# Reshaping a nanobody against an AAA domain-containing protein

A lysine at the end of a helix was the landmark of this site on the target, an AAA domain-containing protein from Gammaproteobacteria. All three binding loops (CDRs) of the starting nanobody met there. Every structure and outcome described here was computed, not measured.

Target sequence: MITTIFATKSSTKTSMAVSTAIYLKNKGVDVLLCDLDSQKSAVIWMEYRDSDPTLVSVPTVEKSGPTVYSSLKELSSKYDHLICDCGGKNDVSGRYALLVSDVVIIPVFPSNISLMTLNQSLRSIEEAKVQNEKLKAIIVLTGVNSNPRIKDTDEAREAITDLISKYDYVSLARGFITTRKIWADISCTGQGVTETSNEKAVSQFIELMNEVLI

Starting nanobody: QVKLEESGGGLVQAGGSLRLSCAASERLSRLNDMAWFRQAPGAEREFVAVIYWTEKKMYYADSVKGRFTISRDNAKVTVYLQMNNLKREDTAVYFCAVVYLGGGDLSGMEVAYWGQGTQVTVSS

In silico complex, binder last:
């Protein structure tokens, strides 16, 4: 199984990828975290993690360039699940990852949604779908405001639903991630969100994982 | 709404065995961790056992360890509790549950959905 986190902005992407890999590892899955981003944020996160002996180690590799396709395909025979953290705009490594992925997760902010940026991501997925017929894309709302009087989430859901209606392999997840300080805090400790005491963030993330990890 | 339906409860003599089953509705993902809890009359509901959706890890309450075995069939979205060497202290209503659990241990476990329960009565 290959799951790729694919987004134009890196900070939410990397925290989701790292937390997914850590969650799978703690469930007993033989997981590999693949850092495909030139900034190496996932590798740096795992270096902080490895300094804490109370935290279980998660195998992590760097991959880039045209060899990503063959490397991920080979590694997928050695691990139960690959979690790929892709770079931002114009990332060639991310496009190669889409050619082998089972699922691509696209985190988007409802308050900062750019339909042009989301369209660019969907075009990359459409191109990959021609060669990778199993590929499914799931859009996940992140940075959702917990205040029910703020309607940007409902507006984003409507806009995204209209945009993706022409794709039978793209869906909008019912699960979402609200804005919480904990998502910034874990980058400093090397933790995943499920290793924290924030019960609401943990249950919200697990509910999302149960929807998207198929 | 997720629906959990327990079965297999009943009356059994001390030292006997019983197998509980819990079927989840068709809308429950196979990726949910599942647990058993029990509640004796006049007592608080207590943890019995949990199995991860990966089937690679199981945890048991000390009072049942070595006597009870939790298992699951992910194709049927069903969890089982095999109860051997039953004691009068095992008399309770047994509840199936879907739980949120980060992994590694039982800390921070929260129940997402409860079953309606099935009665187990152990006679001497």
């Amino acid at each position: 199984m290959i799951t790729t986190i694919f987004a134009t902005k890196s900070s939410t992407k990397t925290s989701m990828a790292v937390s997914t890999a850590i969650y799978l590892k703690n469930k007993g899955v033989d997981v590999l975290l693949c850092d495909l981003d030139s900034q190496k944020s996932a590798v740096i996160w795992m270096e902080y993690r490895d300094s804490d002996p109370t935290l279980v180690s998660v195998p992590t590799v760097e991959k880039s360039g045209p060899t990503v396709y063959s490397s991920l395909k080979e590694l997928s025979s050695k691990y139960d699940h690959l979690i790929c953290d892709c770079g931002g705009k114009n990332d060639v490594s991310g496009r190669y990852a889409l050619l082998v992925s089972d699922v691509v997760i696209i985190p988007v902010f409802p308050s900062n949604i750019s339909l042009m940026t989301l369209n660019q991501s969907l075009r990359s997925i459409e191109e990959a779908k021609v060669q990778n017929e199993k590929l499914k894309a799931i859009i996940v709302l992140t940075g959702v405001n917990s205040n029910p009087r703020i309607k940007d989430t409902d507006e984003a859901r409507e806009a995204i639903t209209d945009l993706i209606s022409k794709y039978d392999y793209v869906s909008l997840a019912r699960g979402f991630i609200t804005t919480r300080k904990i998502w910034a805090d874990i980058s400093c400790t090397g933790q995943g969100v499920t290793e924290t005491s924030n019960e609401k963030a943990v249950s919200q993330f697990i509910e999302l994982m149960n929807e998207v990890l198929i | 709404q997720v629906k959990l339906e327990e079965s297999g409860g009943g009356l059994v003599q001390a030292g006997g065995s019983l197998r509980l089953s819990c079927a989840a509705s068709e809308r429950l993902s196979r990726l949910n961790d599942m647990a058993w809890f029990r509640q004796a009359p006049g007592a608080e509901r207590e943890f019995v056992a949990v199995i991860y959706w990966t089937e690679k890890k199981m945890y048991y309450a000390d009072s049942v360890k070595g006597r009870f075995t939790i298992s699951r069939d992910n194709a049927k979205v069903t969890v089982y509790l095999q109860m051997n060497n039953l004691k009068r202290e095992d008399t309770a209503v047994y509840f199936c549950a879907v739980v949120y659990l980060g992994g590694g241990d039982l800390s921070g476990m929260e129940v997402a959905y409860w079953g309606q329960g099935t009665q187990v009565t152990v006679s001497s």

Numbering runs sequentially along each chain, without an antibody scheme. The lysine, target Lys27, formed a salt bridge with binder Asp33, while binder Trp53 and Tyr100 lay against helical surfaces. Each mutant was built from and compared with the best design so far, the incumbent.

## Trp53Val, Tyr100Asp and Gly104Asp

Trp53Val, Tyr100Asp and Gly104Asp together were a heavy loser for predicted binding. Binder Trp53 had hydrogen-bonded to target Tyr23, and binder Tyr100 had covered target Ser203, Ile206 and Glu207. The mutant could not be placed reliably, plausibly because both aromatic surfaces were gone.

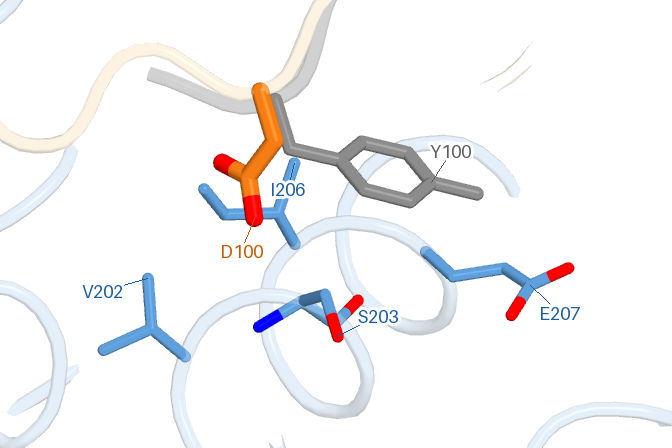
Tyr100Asp is overlaid on the incumbent's pose, with the old side chain gray, the new one orange and target residues, including Ile206 and Glu207, blue. Only one of the repeated predictions is pictured each time, with dashes for its possible hydrogen bonds; the text follows the consensus of the predictions, so the two can differ.

## Thr54Gln and Leu101Phe

With Thr54Gln and Leu101Phe swapped in, the nanobody ended up a weaker predicted binder. Both original residues had hydrogen-bonded to target Lys27, the leucine through its backbone. No dependable pose emerged; larger side chains may have crowded the lysine.

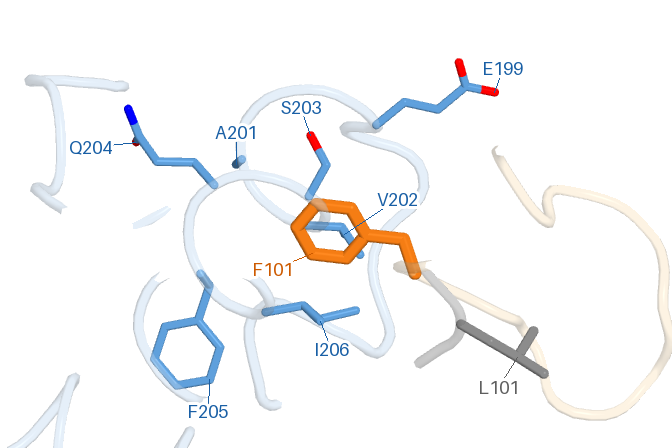
Leu101Phe is overlaid on the incumbent's pose near target Val202, Ser203 and Ile206.

## Asp33Trp, Tyr52Asn and Trp53Leu

Bearing Asp33Trp, Tyr52Asn and Trp53Leu, the nanobody was predicted to bind far less strongly. Its placement was uncertain, but target Lys27 had lost both its charge partner and the ring resting against it, a likely cause.

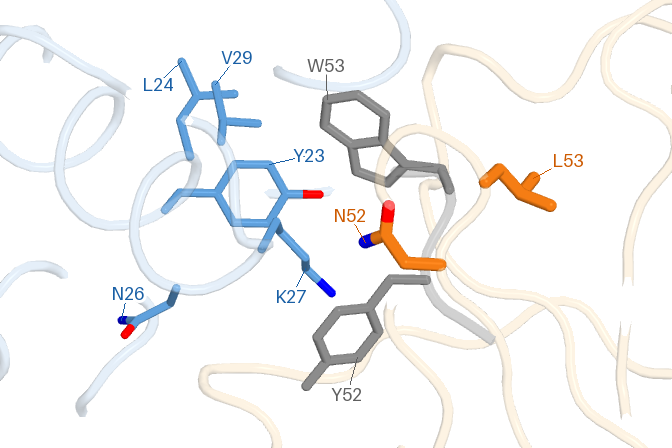
Trp53Leu and Tyr52Asn are overlaid on the incumbent's pose near target Tyr23, Leu24 and Lys27.

## Tyr52Asp, Gly102Trp and Glu110Lys

Given Tyr52Asp, Gly102Trp and Glu110Lys, the mutant was expected to fall short of the incumbent in binding. Binder Glu110 had sat near the like-charged target Glu199, so lysine might have helped. Yet no convincing pose formed, perhaps because of the lost ring at 52 or the bulk at 102.

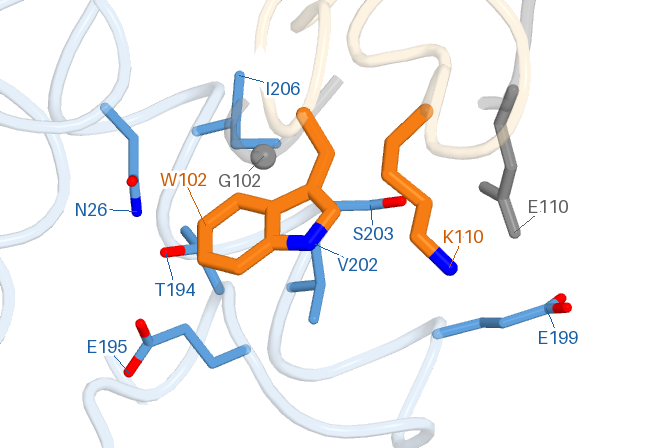
Gly102Trp and Glu110Lys appear with target Asn26, Thr194 and Glu199.

## Tyr52Phe, Lys56Thr and Gly103Arg

Tyr52Phe, Lys56Thr and Gly103Arg made a winner for predicted binding, and this mutant became the incumbent. Binder Phe52 still rested against target Lys27, suggesting that the hydroxyl was dispensable. Binder position 56 gave up a salt bridge to target Asp80, and its hydrogen bond moved from the backbone of target Gly28 to that of Lys27.

Where glycine had only grazed the surface, binder Arg103 lay against target Glu195 and hydrogen-bonded to its backbone. Nearby, binder Gly102 gained a backbone bond to target Thr194, while binder Gly104 lost its bond to target Asn26. Arginine's reach may have helped, but no replacement was tested alone.

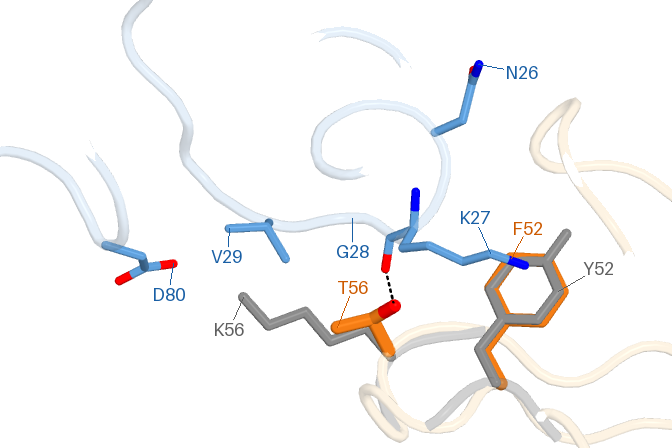
Lys56Thr and Tyr52Phe appear with target Lys27, Gly28 and Asp80.

## Leu31Tyr and Leu101Tyr

Swapping in Leu31Tyr and Leu101Tyr left a far weaker predicted binder. Binder Leu31 had nestled against target Asn210 and Leu213; in a shifted pose, the tyrosine reached target Leu24, Val29 and His81. Binder Tyr101 found no steady partner, and binder Phe52 and Trp53 lost their holds on target Lys27, Tyr23 and Leu24. The new contacts apparently did not repay those lost.

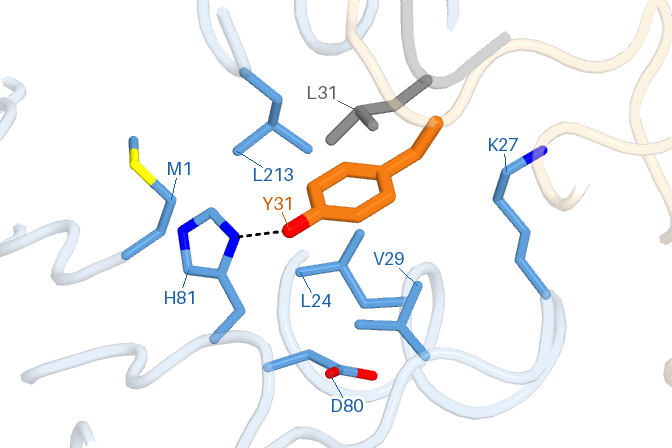
Leu31Tyr appears near target Leu24, His81 and Leu213, with the old binder overlaid on the new pose.

## Lys57Arg, Tyr100His and Gly102Asp

Carrying Lys57Arg, Tyr100His and Gly102Asp, the nanobody was modelled as binding much less strongly. Binder Lys57 had been peripheral, but binder Tyr100 had hydrogen-bonded to target Glu207, and the glycine backbone to target Asn26 and Thr194. The pose was unresolved; a smaller ring and a less flexible loop could both have contributed.

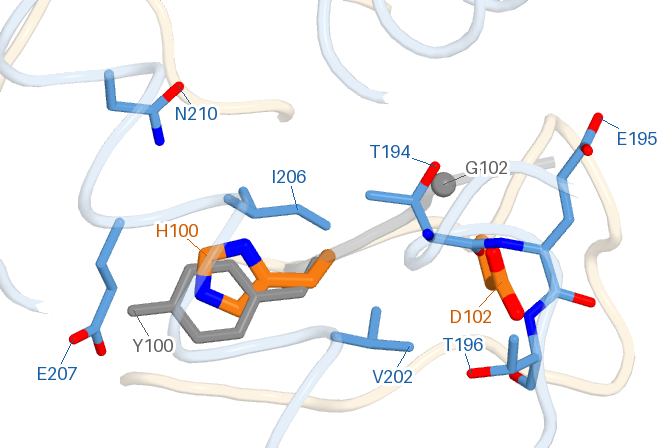
Tyr100His and Gly102Asp are overlaid on the incumbent's pose near target Thr194, Ile206 and Glu207.

## Asn32Thr, Phe52Leu and Arg103Trp

With Asn32Thr, Phe52Leu and Arg103Trp, expected binding fell far short of the incumbent's. The original side chains had engaged target Asn210, Lys27 and Glu195, respectively. Disturbing these separate patches at once may explain why no credible pose remained.

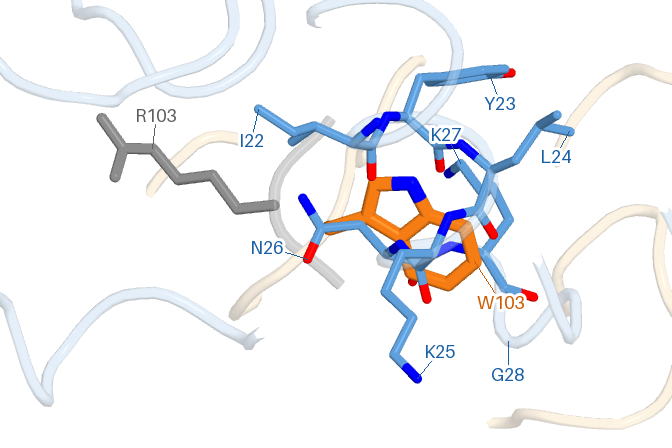
Arg103Trp is overlaid on the incumbent's pose near target Tyr23, Asn26 and Lys27.

## Ser29Thr, Asp33Ser and Leu101Met

Ser29Thr, Asp33Ser and Leu101Met amounted to a large loss in predicted binding. Neutral serine could not reproduce the salt bridge from binder Asp33 to target Lys27. That was a reasonable suspect, although the pose was too uncertain to confirm it.

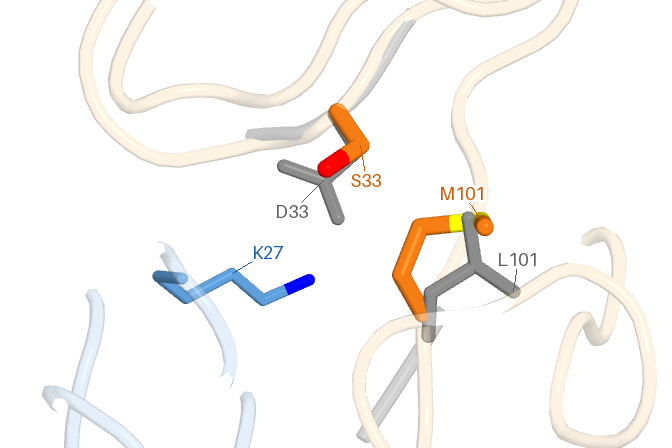
Leu101Met and Asp33Ser are overlaid on the incumbent's pose beside target Lys27.

## Asp33Glu, Phe52Leu and Tyr100Phe

Once Asp33Glu, Phe52Leu and Tyr100Phe went in, the nanobody became a much weaker predicted binder. These fairly conservative replacements left no trustworthy pose. Glutamate may have been too long for target Lys27, leucine offered it no flat face, and phenylalanine lacked a hydroxyl for target Glu207.

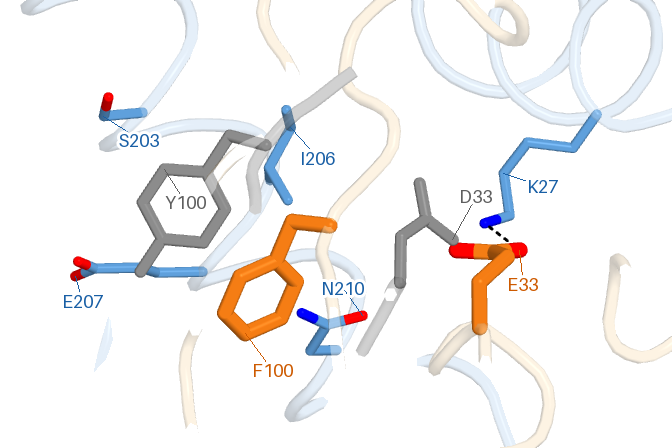
Tyr100Phe and Asp33Glu appear with target Lys27, Ile206 and Glu207.

## Gly102Lys and Gly104Pro

Bearing Gly102Lys and Gly104Pro, the nanobody was computed to bind far less strongly. Binder Gly102 had offered its backbone to target Asn26 and Thr194. Glycine permits turns that other residues resist, so the mutant, which could not be positioned with confidence, may have lost that loop shape.

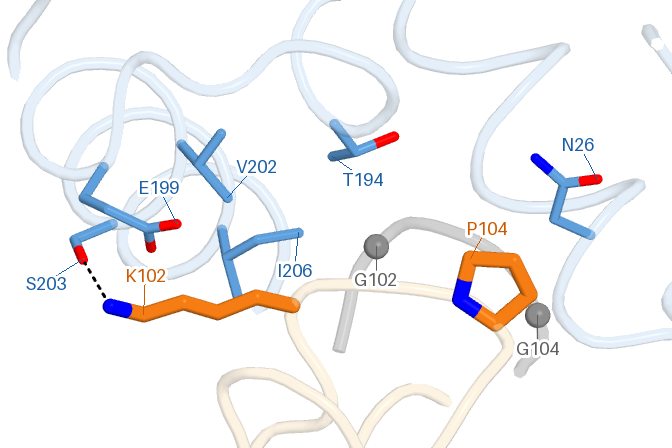
Gly102Lys and Gly104Pro appear with target Asn26, Thr194 and Glu199.

## Leu31Met and Glu110Ser

Given Leu31Met and Glu110Ser, the mutant was expected to surpass the incumbent in binding, and both replacements were kept. Binder Met31 preserved the packing against target Asn210 and Leu213 and added a backbone hydrogen bond to the asparagine. Binder Ser110 made no lasting contact, but the negative charge near target Glu199 was gone. A more adaptable side chain, reduced repulsion or both could explain the gain.

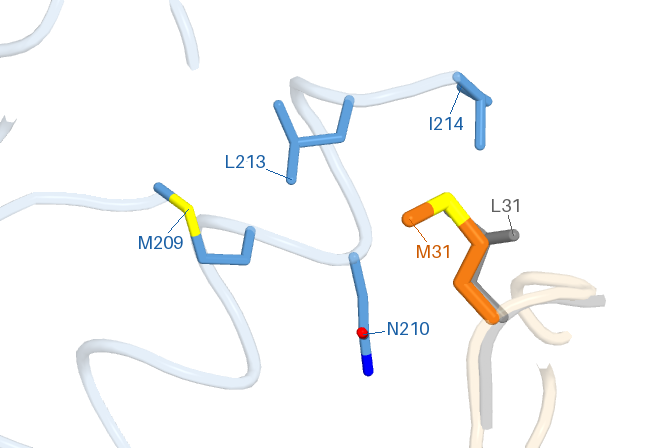
Leu31Met appears with target Met209, Asn210 and Leu213.

## Ser29Ile, Tyr100Ile and Arg103Leu

Ser29Ile, Tyr100Ile and Arg103Leu lost by a wide margin in predicted binding. Hydrocarbon replaced side chains that had hydrogen-bonded to target Asn210, Glu207 and Glu195. No reliable pose survived, consistent with a poor match to these polar patches.

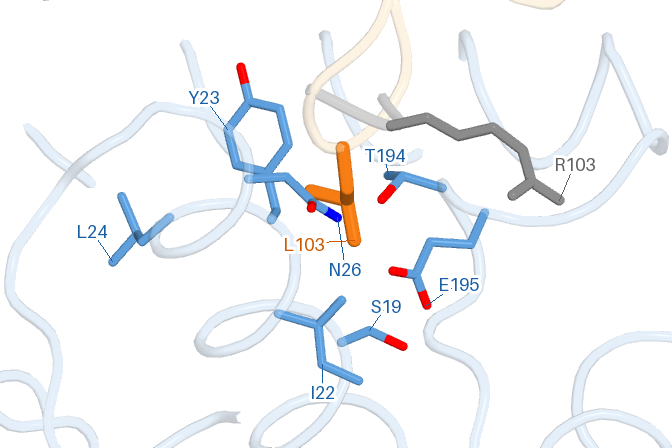
Arg103Leu is overlaid on the incumbent's pose near target Asn26, Thr194 and Glu195.

## Tyr100Gln, Leu101Tyr and Arg103Ser

Introducing Tyr100Gln, Leu101Tyr and Arg103Ser produced a far weaker predicted binder. Its placement was doubtful. Glutamine lacked the ring that had covered target Ile206, and serine was probably too short to reach target Glu195.

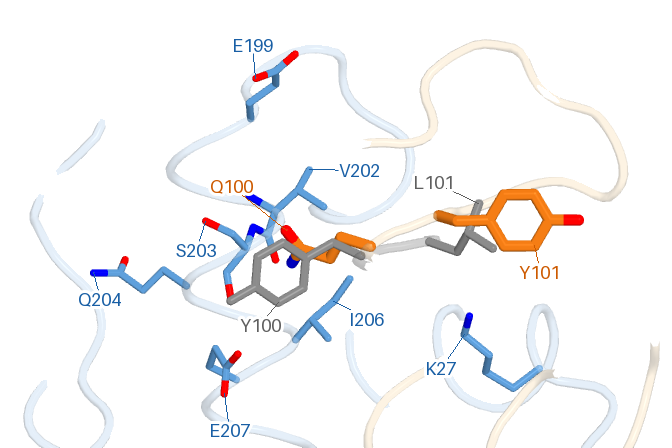
Tyr100Gln and Leu101Tyr are overlaid on the incumbent's pose near target Lys27, Ile206 and Glu207.

## Thr54Asp, Thr56Ser and Tyr100Gln

With Thr54Asp, Thr56Ser and Tyr100Gln, the nanobody was predicted to bind much less strongly. Both threonines had hydrogen-bonded to the backbone of target Lys27, and aspartate lacks their donor hydroxyl. No clear pose emerged, and the missing tyrosine might alone have accounted for that.

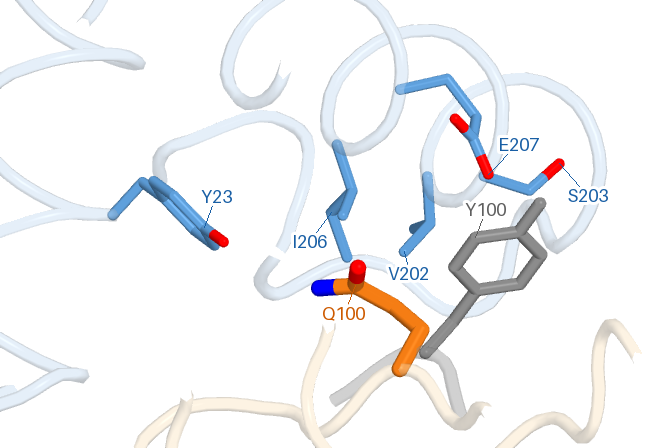
Tyr100Gln is overlaid on the incumbent's pose near target Ser203, Ile206 and Glu207.

## Asp33Glu and Leu101Asn

Given Asp33Glu and Leu101Asn, the mutant was expected to trail far behind the incumbent in binding. Both positions had held target Lys27, and their new contacts could not be established. Either retaining the charge was insufficient, or the leucine mattered beyond its backbone bond, or both.

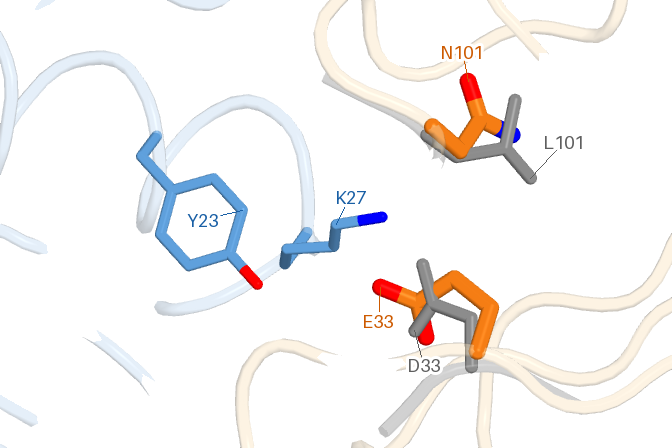
Leu101Asn and Asp33Glu are overlaid on the incumbent's pose near target Tyr23 and Lys27.

## Ser29Gly, Asn32Ser and Gly104Thr

Ser29Gly, Asn32Ser and Gly104Thr won by a wide margin in predicted binding, and all were carried forward. Binder Gly29 surrendered a hydrogen bond to target Asn210, but binder Ser32 kept its predecessor's, and the backbone of binder Arg30 gained one. Binder Met31 now also pressed against target Tyr23 and Met209.

In CDR3, Thr104 settled against target Asn26, which glycine had only brushed, although binder Gly102 lost its bond to target Thr194. Smaller side chains may have let CDR1 sit closer, but their effect could not be separated from the threonine's.

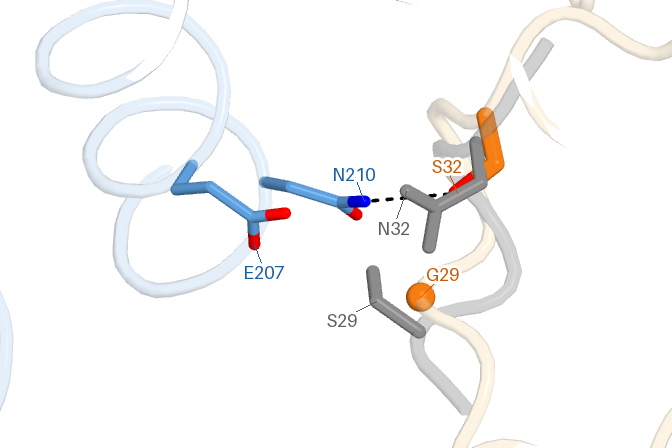
Asn32Ser and Ser29Gly appear with target Glu207 and Asn210.

## Phe52Arg, Tyr100Leu and Thr104Ser

With Phe52Arg, Tyr100Leu and Thr104Ser swapped in, the nanobody ended up a far weaker predicted binder. No secure pose was found. Arginine may have repelled target Lys27, leucine could not hydrogen-bond to target Glu207, and serine offered target Asn26 less surface.

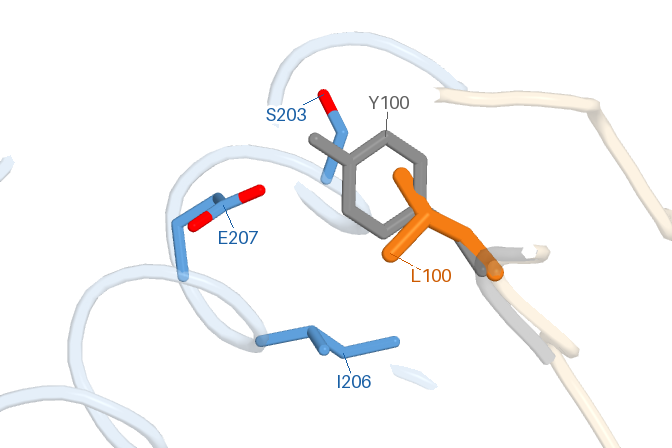
Tyr100Leu is overlaid on the incumbent's pose near target Ser203, Ile206 and Glu207.

## The resulting design and its lessons

The best design combined Ser29Gly, Leu31Met, Asn32Ser, Tyr52Phe, Lys56Thr, Gly103Arg, Gly104Thr and Glu110Ser. Its predicted binding was far better than the starting nanobody's, and its interface was modelled with confidence.

Final sequence: QVKLEESGGGLVQAGGSLRLSCAASERLGRMSDMAWFRQAPGAEREFVAVIFWTETKMYYADSVKGRFTISRDNAKVTVYLQMNNLKREDTAVYFCAVVYLGRTDLSGMSVAYWGQGTQVTVSS

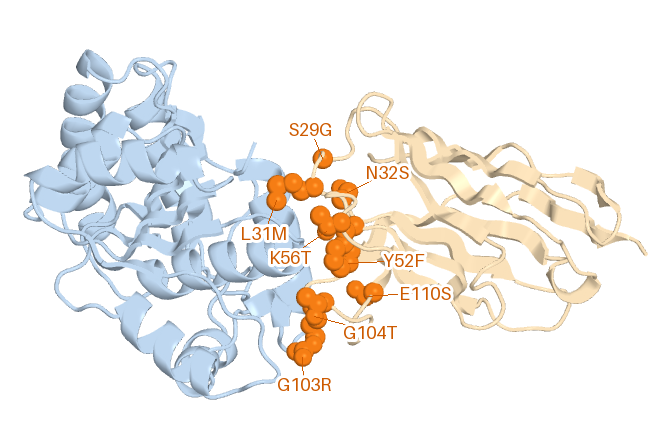
The final complex shows the target in pale blue and the binder in pale orange, with side chains that differ from the start as orange spheres.

The predictions favored surrounding target Lys27 with binder aspartate at 33, aromatic rings at 52 and 53, threonines at 54 and 56, and the backbone of Leu101. Against the target helix bearing Ile206, Glu207 and Asn210, they favored binder tyrosine at 100, which supplied both ring and hydroxyl, and a flexible hydrophobic residue at 31 with small residues at 29 and 32. Elsewhere in CDR3, they favored glycine at 102, arginine at 103 toward target Glu195, threonine at 104 against target Asn26, and a neutral residue at 110.

Because replacements always came in groups, these individual preferences remained inferences. Still, every mutant that replaced binder Asp33, Trp53, Thr54, Tyr100, Leu101 or Gly102, or removed the ring at 52, fared worse. The predictions favored leaving that core intact and refining the positions around it.